# Substitutions at a Nanobody Interface with a Helical Segment of a Histidine Kinase

The target is a histidine kinase from Thermoflavifilum, or possibly one domain of it. Histidine kinases are signalling enzymes that phosphorylate one of their own histidines. The binder is a nanobody of 114 residues. Structures and effects alike are computed, not measured: each effect comes from comparing how a structure prediction model scores the interfaces. Residues are numbered sequentially along each chain as shown.

Target sequence: MEPNKPQVGQSRPLDLLGKRALIAEQQKLASEISRLKLVLQAHAHDPLRDYILTELCVLEEELVQIEYALQQGDPS

Starting nanobody sequence: QVQLVESGGGLVQAGGSLRLSCAASGSIADALLAGWYRQAPGKQRELVAAIFSSGRTFYADSVKGRFTLSRDNAKNTVYLQMNSLKPEDTAVYYCNVYDGRPYWGQGTQVTVSS

Modelled complex:
């Protein structure tokens, strides 16, 4: 159903479209984190290991921020 | 299957510049990371630079400030701009991409003469 096209004064609940975008990003980050962990397990003594660990820290922090934002929007 | 083709290598005088290209046969937009390694005669292959899907880049200390790694997803190509080249940069440069599994190019020779 449908789509209620935006009208003058409409306010698409930012929550719905914004929430779908955050869920898509959440899924993308979770997949990247899981796949990078697999690459990390394959490299015991590779300088790339340290760079992957740094990237994982950044991605995991970003995922936490997205999950927090989704929880704040969920009750509505 | 992704196939990688490096180009842009050659002979250059010290202090000069080269740009290496790594063209992929398929989309690299979802690659976990891509980068360049190099191997000089009689030495182990070493990481030169890597770029993650996020766009964050990392460089070996020996090339920081001189080399710049970038990616053009529309062209499925990874670039390594090499400035202020030194004779110790002489090596075969290999492109590498991870997309669930590693893919490697055939390598391109870079020779820096004094």
């Amino acid at each position: 159903m449908e789509p209620n096209k935006p009208q003058v004064g409409q306010s698409r609940p930012l929550d719905l479209l914004g929430k779908r975008a955050l869920i898509a990003e959440q899924q993308k980050l979770a997949s990247e984190i899981s796949r990078l962990k697999l690459v990390l397990q394959a490299h015991a003594h590779d300088p790339l290991r340290d760079y992957i660990l740094t990237e994982l820290c950044v991605l995991e922090e970003e995922l936490v921020q997205i999950e927090y934002a989704l929880q704040q929007g969920d009750p509505s | 299957q992704v196939q990688l083709v490096e180009s842009g290598g050659g002979l250059v005088q010290a202090g000069g510049s080269l740009r290496l290209s790594c063209a992929a046969s398929g989309s690299i937009a979802d690659a976990l990371l891509a980068g360049w390694y190099r191997q000089a005669p009689g030495k182990q292959r070493e990481l030169v630079a890597a770029i993650f899907s996020s766009g964050r880049t990392f460089y070996a200390d020996s090339v920081k400030g001189r080399f710049t790694l970038s990616r053009d997803n529309a062209k499925n190509t990874v670039y390594l701009q090499m400035n202020s080249l030194k004779p110790e940069d002489t090596a075969v440069y290999y492109c590498n991409v991870y997309d669930g599994r590693p893919y490697w190019g055939q390598g391109t020779q870079v020779t820096v003469s004094s």

The chemical problem is one of mixed surfaces. The target site lies on helices and a loop, where greasy side chains (Leu36, Leu38, Val39, Leu48, Ile52, Val58) sit among charged ones (Lys28, Glu32, Arg35, Glu55, Glu62), with Tyr51 and the loop residue His43 also within reach. A binder must cover the first group without stranding the second.

The starting nanobody does this with all three of its variable loops. In CDR1, Leu32 and Leu33 meet the greasy surface. In CDR2, Phe52 lies against Leu36, Tyr51, Ile52 and Glu55, while Arg56 forms salt bridges with Glu55 and Glu62. In CDR3, Tyr98 reaches Val39 and His43, and Asp99 pairs with Arg35. Each round below changes one binder residue in the best design so far.

## 1. Arginine in place of Ser53

With arginine in place of Ser53, the predicted affinity of the binder for the target falls steeply, and the starting design is retained. Ser53, in CDR2, hydrogen-bonds to the target's Glu32. The model gives no reliable placement for the variant, so any new contacts of the arginine are unknown. Arginine could in principle pair with Glu32, but it is much bulkier than serine and brings a positive charge close to the target's Lys28, which may be what counts against it.

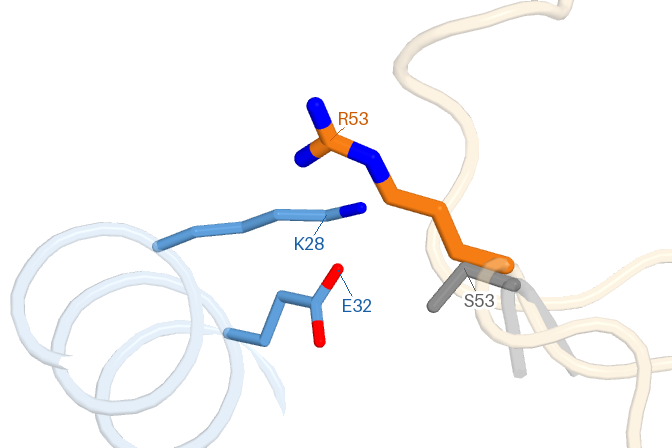
Arginine in place of the binder's Ser53, with the target's Lys28 and Glu32; the old side chain is gray, the new one orange and the target's residues blue. Dashes in these pictures mark polar contacts in a single prediction; the description keeps to bonds found in a majority of the models.

## 2. Glutamine in place of Leu32

Should the binder carry glutamine in place of Leu32, its affinity for the target is predicted to fall, and the substitution is not kept. Leu32, in CDR1, rests against Arg35 and Leu36 of the target. Glutamine is similar in size but polar, and the model does not settle on a trustworthy arrangement for it. A likely reason for the loss is that an amide is a poorer partner than leucine for the greasy side chain of Leu36.

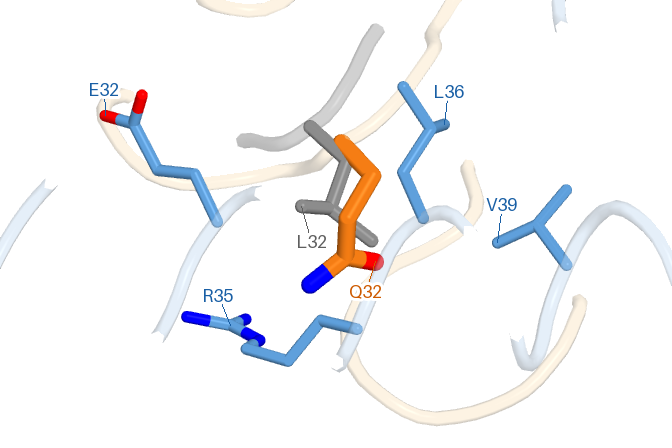
Glutamine in place of the binder's Leu32, with the target's Glu32, Arg35, Leu36 and Val39.

## 3. Tyrosine in place of Phe52

With tyrosine in place of Phe52, predicted binding falls by a large margin, so the phenylalanine stays. Phe52, in CDR2, touches Leu36, Tyr51, Ile52 and Glu55 of the target, a largely greasy set of neighbours. Tyrosine keeps the aromatic ring and adds only a hydroxyl, yet no dependable pose results. The added polar group may be poorly accommodated in these surroundings, though without a pose the contacts cannot confirm it.

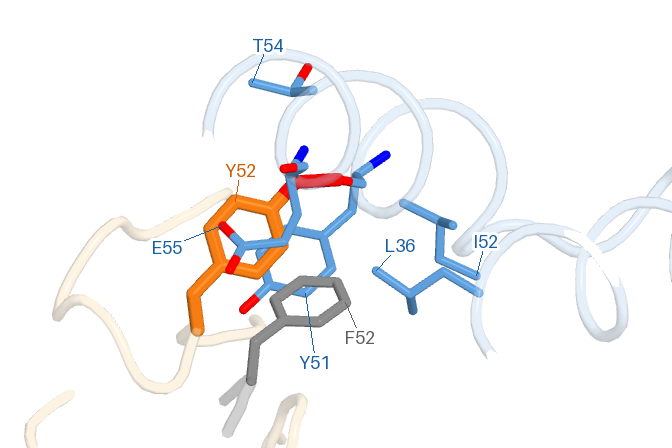
Tyrosine in place of the binder's Phe52, with the target's Leu36, Tyr51, Ile52, Thr54 and Glu55.

## 4. Asparagine in place of Arg56

Swapping in asparagine for Arg56 leaves the binder a far weaker predicted binder of the target, and the best design so far is unchanged. Arg56, in CDR2, forms salt bridges with both Glu55 and Glu62 of the target and also lies against Val58. The model offers no firm placement for the asparagine. The inference here is simple: asparagine is shorter and carries no charge, so it cannot replace salt bridges to two glutamates.

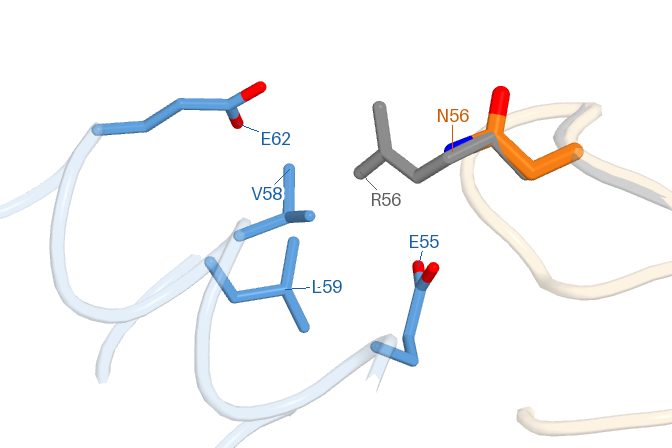
Asparagine in place of the binder's Arg56, laid onto the earlier design's pose, with the target's Glu55, Val58, Leu59 and Glu62.

## 5. Arginine in place of Leu33

With arginine in place of Leu33, the predicted hold of the binder on the target loosens greatly, and the leucine is retained. Leu33, in CDR1, sits against Leu48 and Ile52, two greasy residues of the target. No well-defined pose emerges for the variant. Putting a charged side chain where leucine meets leucine and isoleucine probably costs the greasy contact without offering the charge a partner.

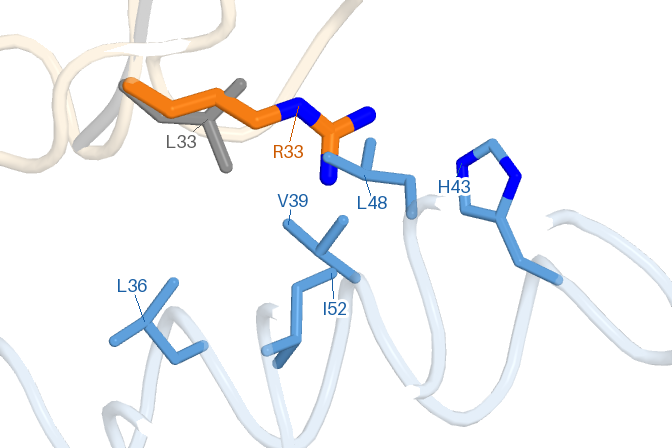
Arginine in place of the binder's Leu33, laid onto the earlier design's pose, with the target's Leu36, Val39, His43, Leu48 and Ile52.

## 6. Lysine in place of Phe52

With lysine in place of Phe52, the affinity of the binder for the target is predicted to drop sharply, and the substitution is set aside. The phenylalanine's contacts are those described in round 3: Leu36, Tyr51, Ile52 and Glu55. Lysine could in principle approach Glu55, but the model finds no convincing arrangement in which to check this. Its charged, flexible chain is presumably a poor substitute for an aromatic ring beside Leu36 and Ile52.

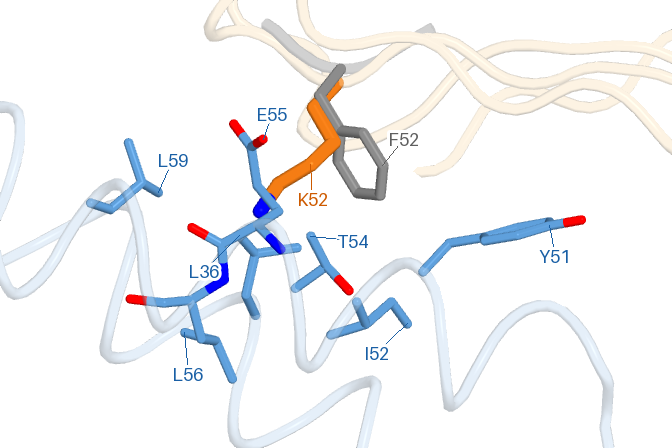
Lysine in place of the binder's Phe52, laid onto the earlier design's pose, with the target's Leu36, Tyr51, Ile52, Thr54, Glu55, Leu56 and Leu59.

## 7. Phenylalanine in place of Tyr98

Should the binder carry phenylalanine in place of Tyr98, its affinity for the target is expected to fall, and the tyrosine remains. Tyr98, in CDR3, lies against Val39 and His43 of the target and also hydrogen-bonds to His43. Phenylalanine retains the ring but lacks the hydroxyl, and so cannot make that side-chain hydrogen bond. This loss is the plainest explanation, although the variant's own pose is too uncertain to show what else changes.

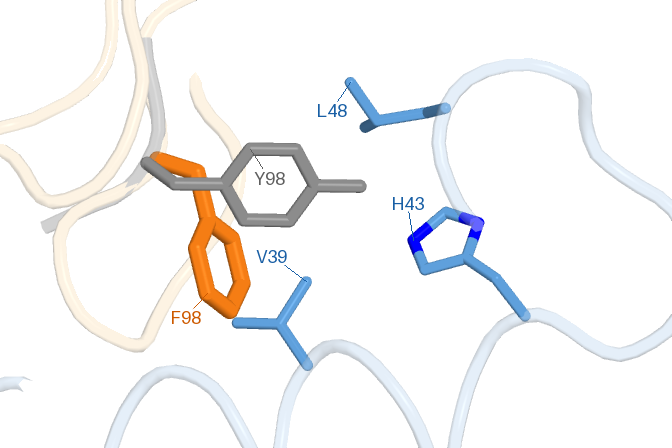
Phenylalanine in place of the binder's Tyr98, laid onto the earlier design's pose, with the target's Val39, His43 and Leu48.

## 8. Asparagine in place of Phe58

With asparagine in place of Phe58, predicted binding rises by a large margin, and the variant becomes the best design so far. Phe58, in CDR2, touches Tyr51 and Thr54 of the target. Asparagine keeps the contact with Tyr51 and gives up the one with Thr54. Counted as contacts, this is a loss, so the listed interactions do not explain the gain. They show only that a smaller, polar side chain can still meet Tyr51 here.

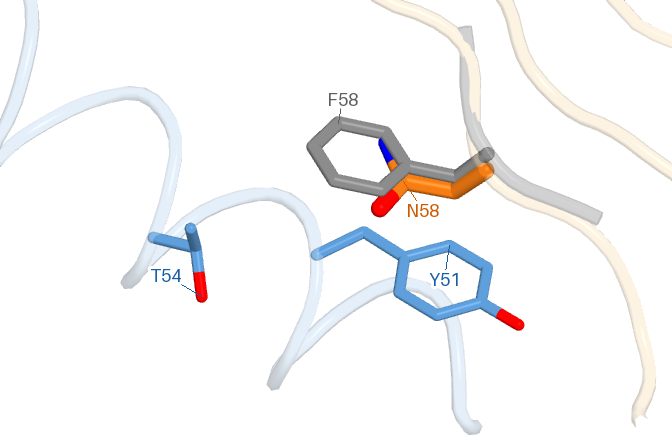
Asparagine in place of the binder's Phe58, with the target's Tyr51 and Thr54.

## 9. Proline in place of Gly100

Swapping in proline for Gly100 leaves the binder a stronger predicted binder of the target, and the substitution is carried forward alongside Asn58. Gly100, in CDR3, has no side chain and only brushes Arg35. Proline reaches the target's Leu38. Nearby, Tyr98 gains contact with Leu48, and Asp99 exchanges a backbone hydrogen bond to Arg35 for a salt bridge with the same residue. The added greasy surface beside Leu38 is a reasonable source of the improvement, but the neighbouring shifts may contribute as well.

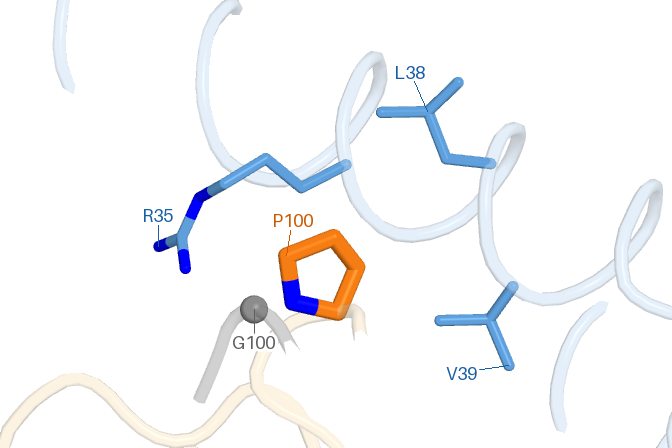
Proline in place of the binder's Gly100, with the target's Arg35, Leu38 and Val39.

## 10. Tyrosine in place of Ala50

With tyrosine in place of Ala50, the predicted hold of the binder on the target is essentially unchanged, and the alanine is kept. Ala50, in CDR2, comes only marginally near Leu48 and Tyr51. The much larger tyrosine lies against Leu48, and elsewhere the binder's Tyr37 gains a hydrogen bond to the target's Asp46. Two apparent gains thus yield no predicted benefit. The contacts do not say why; a hidden cost of fitting the bulkier ring is one possibility.

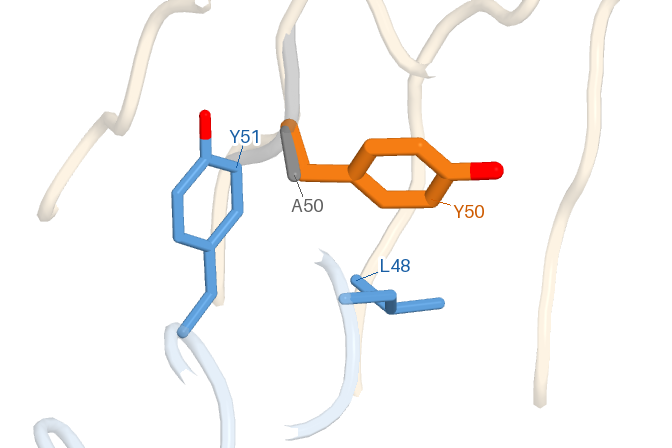
Tyrosine in place of the binder's Ala50, with the target's Leu48 and Tyr51.

## 11. Aspartate in place of Asn58

With aspartate in place of Asn58, the affinity of the binder for the target is predicted to fall heavily, and the asparagine stays. Aspartate is almost the same size and still touches Tyr51, while Ala60 of the binder gains a backbone hydrogen bond to Tyr51. Against this, Arg56 loses its salt bridge with Glu62. The essential difference between the two side chains is a negative charge, which is probably unwelcome on a side of the interface where the target presents Glu55 and Glu62.

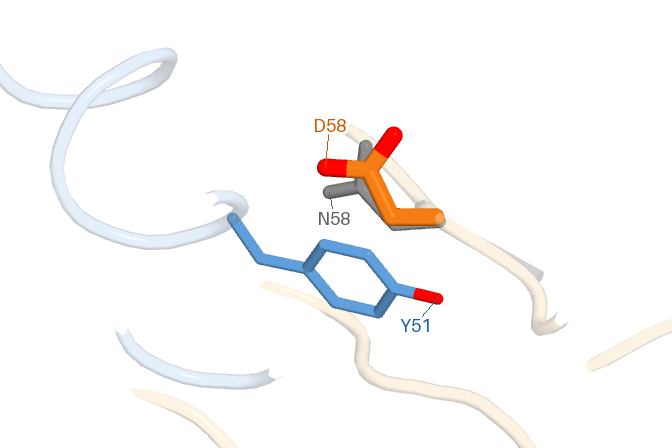
Aspartate in place of the binder's Asn58, with the target's Tyr51.

## 12. Methionine in place of Phe52

Should the binder carry methionine in place of Phe52, its affinity for the target is predicted to fall, and the phenylalanine is retained. Methionine is greasy and fairly long, and it preserves the contacts with Tyr51, Ile52 and Glu55. It loses the one with Leu36, and Arg56 loses its salt bridge with Glu62. Greasiness alone therefore seems insufficient at this position; the flexible chain does not fully replace the flat ring.

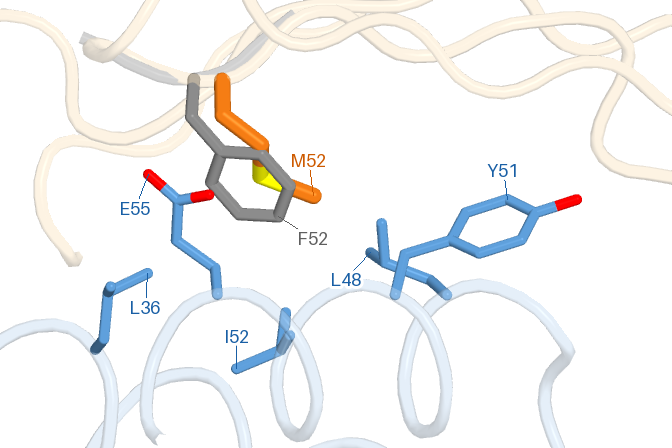
Methionine in place of the binder's Phe52, with the target's Leu36, Leu48, Tyr51, Ile52 and Glu55.

## 13. Valine in place of Pro100

With valine in place of Pro100, predicted binding stays about level, and the proline is kept. The contacts nevertheless change. Proline lies against Leu38, whereas valine lies against Arg35, and the salt bridge between the binder's Asp99 and the target's Arg35 disappears. Since the prediction barely moves, neither the Leu38 contact nor that salt bridge appears indispensable. Both side chains are compact and greasy, which may be why one can stand in for the other.

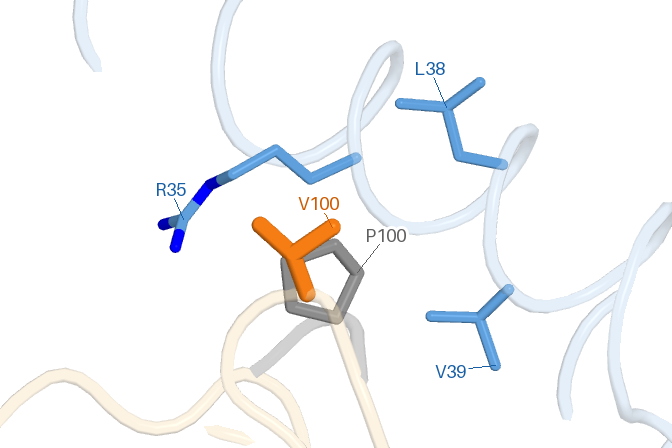
Valine in place of the binder's Pro100, with the target's Arg35, Leu38 and Val39.

## 14. Leucine in place of Phe52

Swapping in leucine for Phe52 leaves the binder a much weaker predicted binder of the target, and the best design so far stands. Of the phenylalanine's four contacts, only the one with Glu55 survives; those with Leu36, Tyr51 and Ile52 are gone. Leucine is greasy but smaller than phenylalanine and has no ring, so it probably covers too little of this surface.

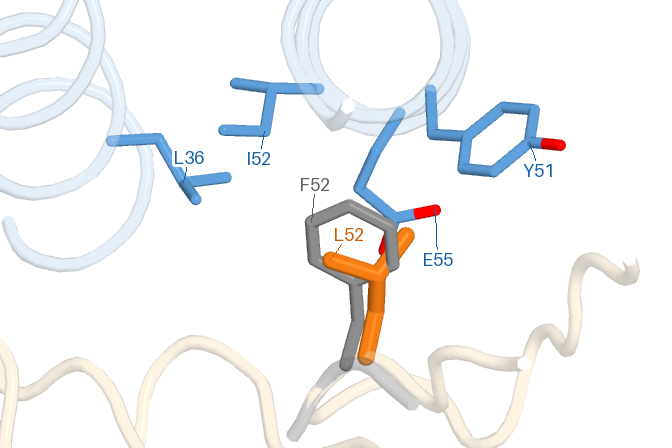
Leucine in place of the binder's Phe52, with the target's Leu36, Tyr51, Ile52 and Glu55.

## 15. Alanine in place of Phe52

With alanine in place of Phe52, the predicted hold of the binder on the target loosens severely, and the substitution is rejected. Alanine touches Glu55, and its backbone gains a hydrogen bond to Tyr51. Leu33 of the binder newly meets Leu36, but Pro100 loses Leu38. These compensations do not restore what the ring provides, most simply because alanine is too small to fill its place.

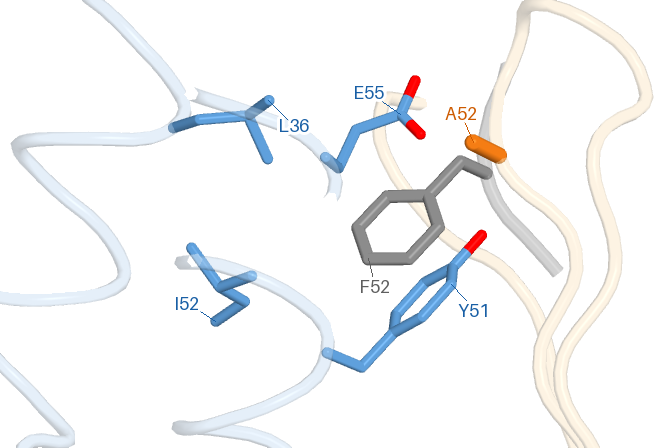
Alanine in place of the binder's Phe52, with the target's Leu36, Tyr51, Ile52 and Glu55.

## 16. Tyrosine in place of Leu32

With tyrosine in place of Leu32, the affinity of the binder for the target is predicted to fall, and the leucine is kept. In the best design so far, Leu32 touches Glu32, Arg35 and Leu36 of the target. Tyrosine holds on to Arg35 and Leu36, adds a hydrogen bond to Arg35 and loses Glu32, while the binder's Tyr37 gains a hydrogen bond to Asp46. On contacts alone this looks an even exchange, so the loss is not explained by them. Tyrosine's greater bulk and polarity may suit the spot less well.

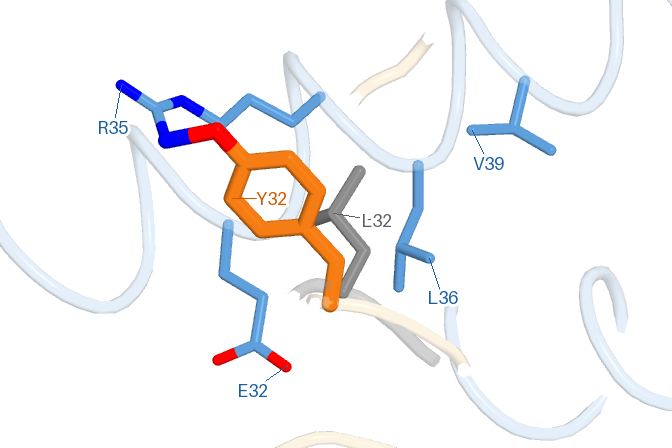
Tyrosine in place of the binder's Leu32, with the target's Glu32, Arg35, Leu36 and Val39.

## 17. Valine in place of Phe52

Should the binder carry valine in place of Phe52, its affinity for the target is predicted to fall far, and the phenylalanine remains. Valine still touches Tyr51 and Glu55 but loses Leu36 and Ile52, the two purely greasy neighbours. As a short, branched side chain, it probably lacks the reach to cover them.

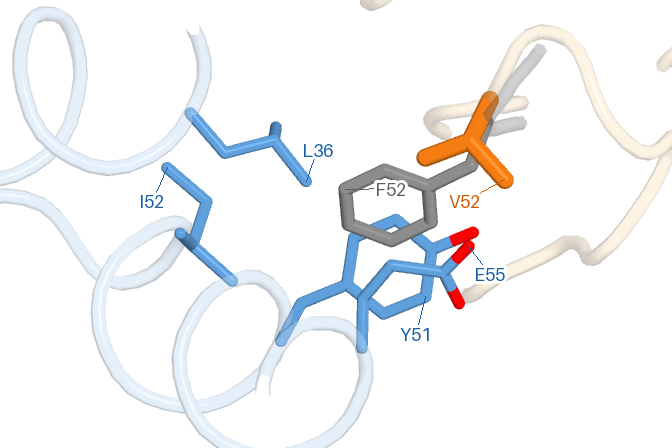
Valine in place of the binder's Phe52, with the target's Leu36, Tyr51, Ile52 and Glu55.

## 18. Arginine in place of Phe52

With arginine in place of Phe52, predicted binding falls drastically, and the best design so far is unchanged. Arginine is long enough to approach the target's glutamates, yet the model yields no pose firm enough to show whether it does. As with lysine, a positive charge probably cannot make up for the loss of a greasy ring beside Leu36 and Ile52.

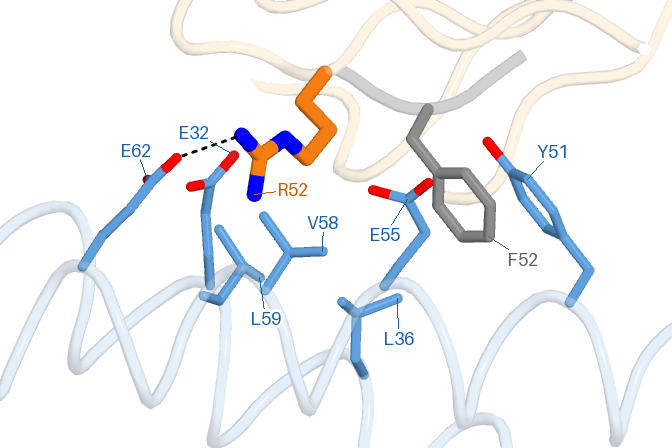
Arginine in place of the binder's Phe52, with the target's Glu32, Leu36, Tyr51, Glu55, Val58, Leu59 and Glu62.

## 19. Aspartate in place of Ser53

Swapping in aspartate for Ser53 leaves the binder a stronger predicted binder of the target, and the substitution is adopted. Serine's hydrogen bond to Glu32 gives way to a salt bridge between Asp53 and the target's Lys28. There are costs: the aspartate sits close to Glu32, which has the same charge, and Leu33 loses contact with Leu48. The pairing with Lys28 presumably outweighs both.

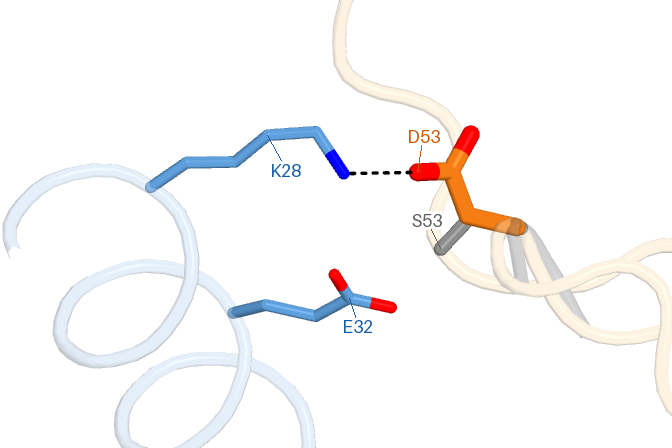
Aspartate in place of the binder's Ser53, with the target's Lys28 and Glu32.

## The final design

The overall best design carries three substitutions relative to the start: asparagine in place of Phe58, proline in place of Gly100 and aspartate in place of Ser53. It is predicted to bind far better than the starting nanobody, and its modelled interface is confident.

Final nanobody sequence: QVQLVESGGGLVQAGGSLRLSCAASGSIADALLAGWYRQAPGKQRELVAAIFDSGRTNYADSVKGRFTLSRDNAKNTVYLQMNSLKPEDTAVYYCNVYDPRPYWGQGTQVTVSS

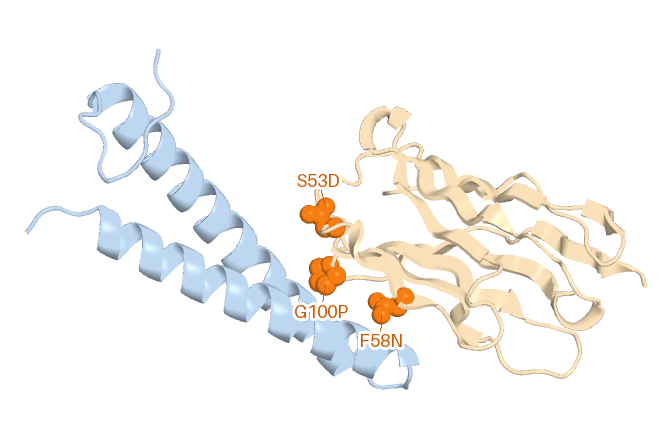
The whole final complex, with the target in pale blue, the binder in pale orange and the side chains that differ from the start as orange spheres.

## What this target wants from a binder

The predictions favor a greasy centre flanked by well-placed charges. Position 52 is the most thoroughly tested, and phenylalanine is preferred to every alternative tried. Tyrosine, lysine, arginine, leucine, valine and alanine all cost a great deal, and methionine costs less but still loses. The site seems to want a full aromatic ring without a polar group, set against Leu36, Tyr51, Ile52 and Glu55.

In CDR1, leucine is favored at position 32 over both glutamine and tyrosine, and at position 33 over arginine, the only alternative tested there. Charge at position 33 is best avoided.

Around the centre, the sign of the charge matters. Arg56 answers Glu55 and Glu62, and neutral asparagine is a poor replacement. At position 53, near Lys28, aspartate is favored over serine, while arginine fares badly, though it was tried only in the starting design. At position 58, asparagine is much preferred to phenylalanine, for reasons the contacts leave open, and to aspartate, whose negative charge lies on the glutamate-rich side.

In CDR3, compact greasy residues suit position 100: proline improves on glycine, and valine does about as well as proline. Tyrosine is favored over phenylalanine at position 98, but that comparison belongs to the starting design. In the final model Tyr98 touches Val39, His43 and Leu48 without a listed hydrogen bond to His43, so the value of its hydroxyl there is uncertain. Finally, the level result at position 50 cautions that added bulk and extra contacts need not bring stronger predicted binding.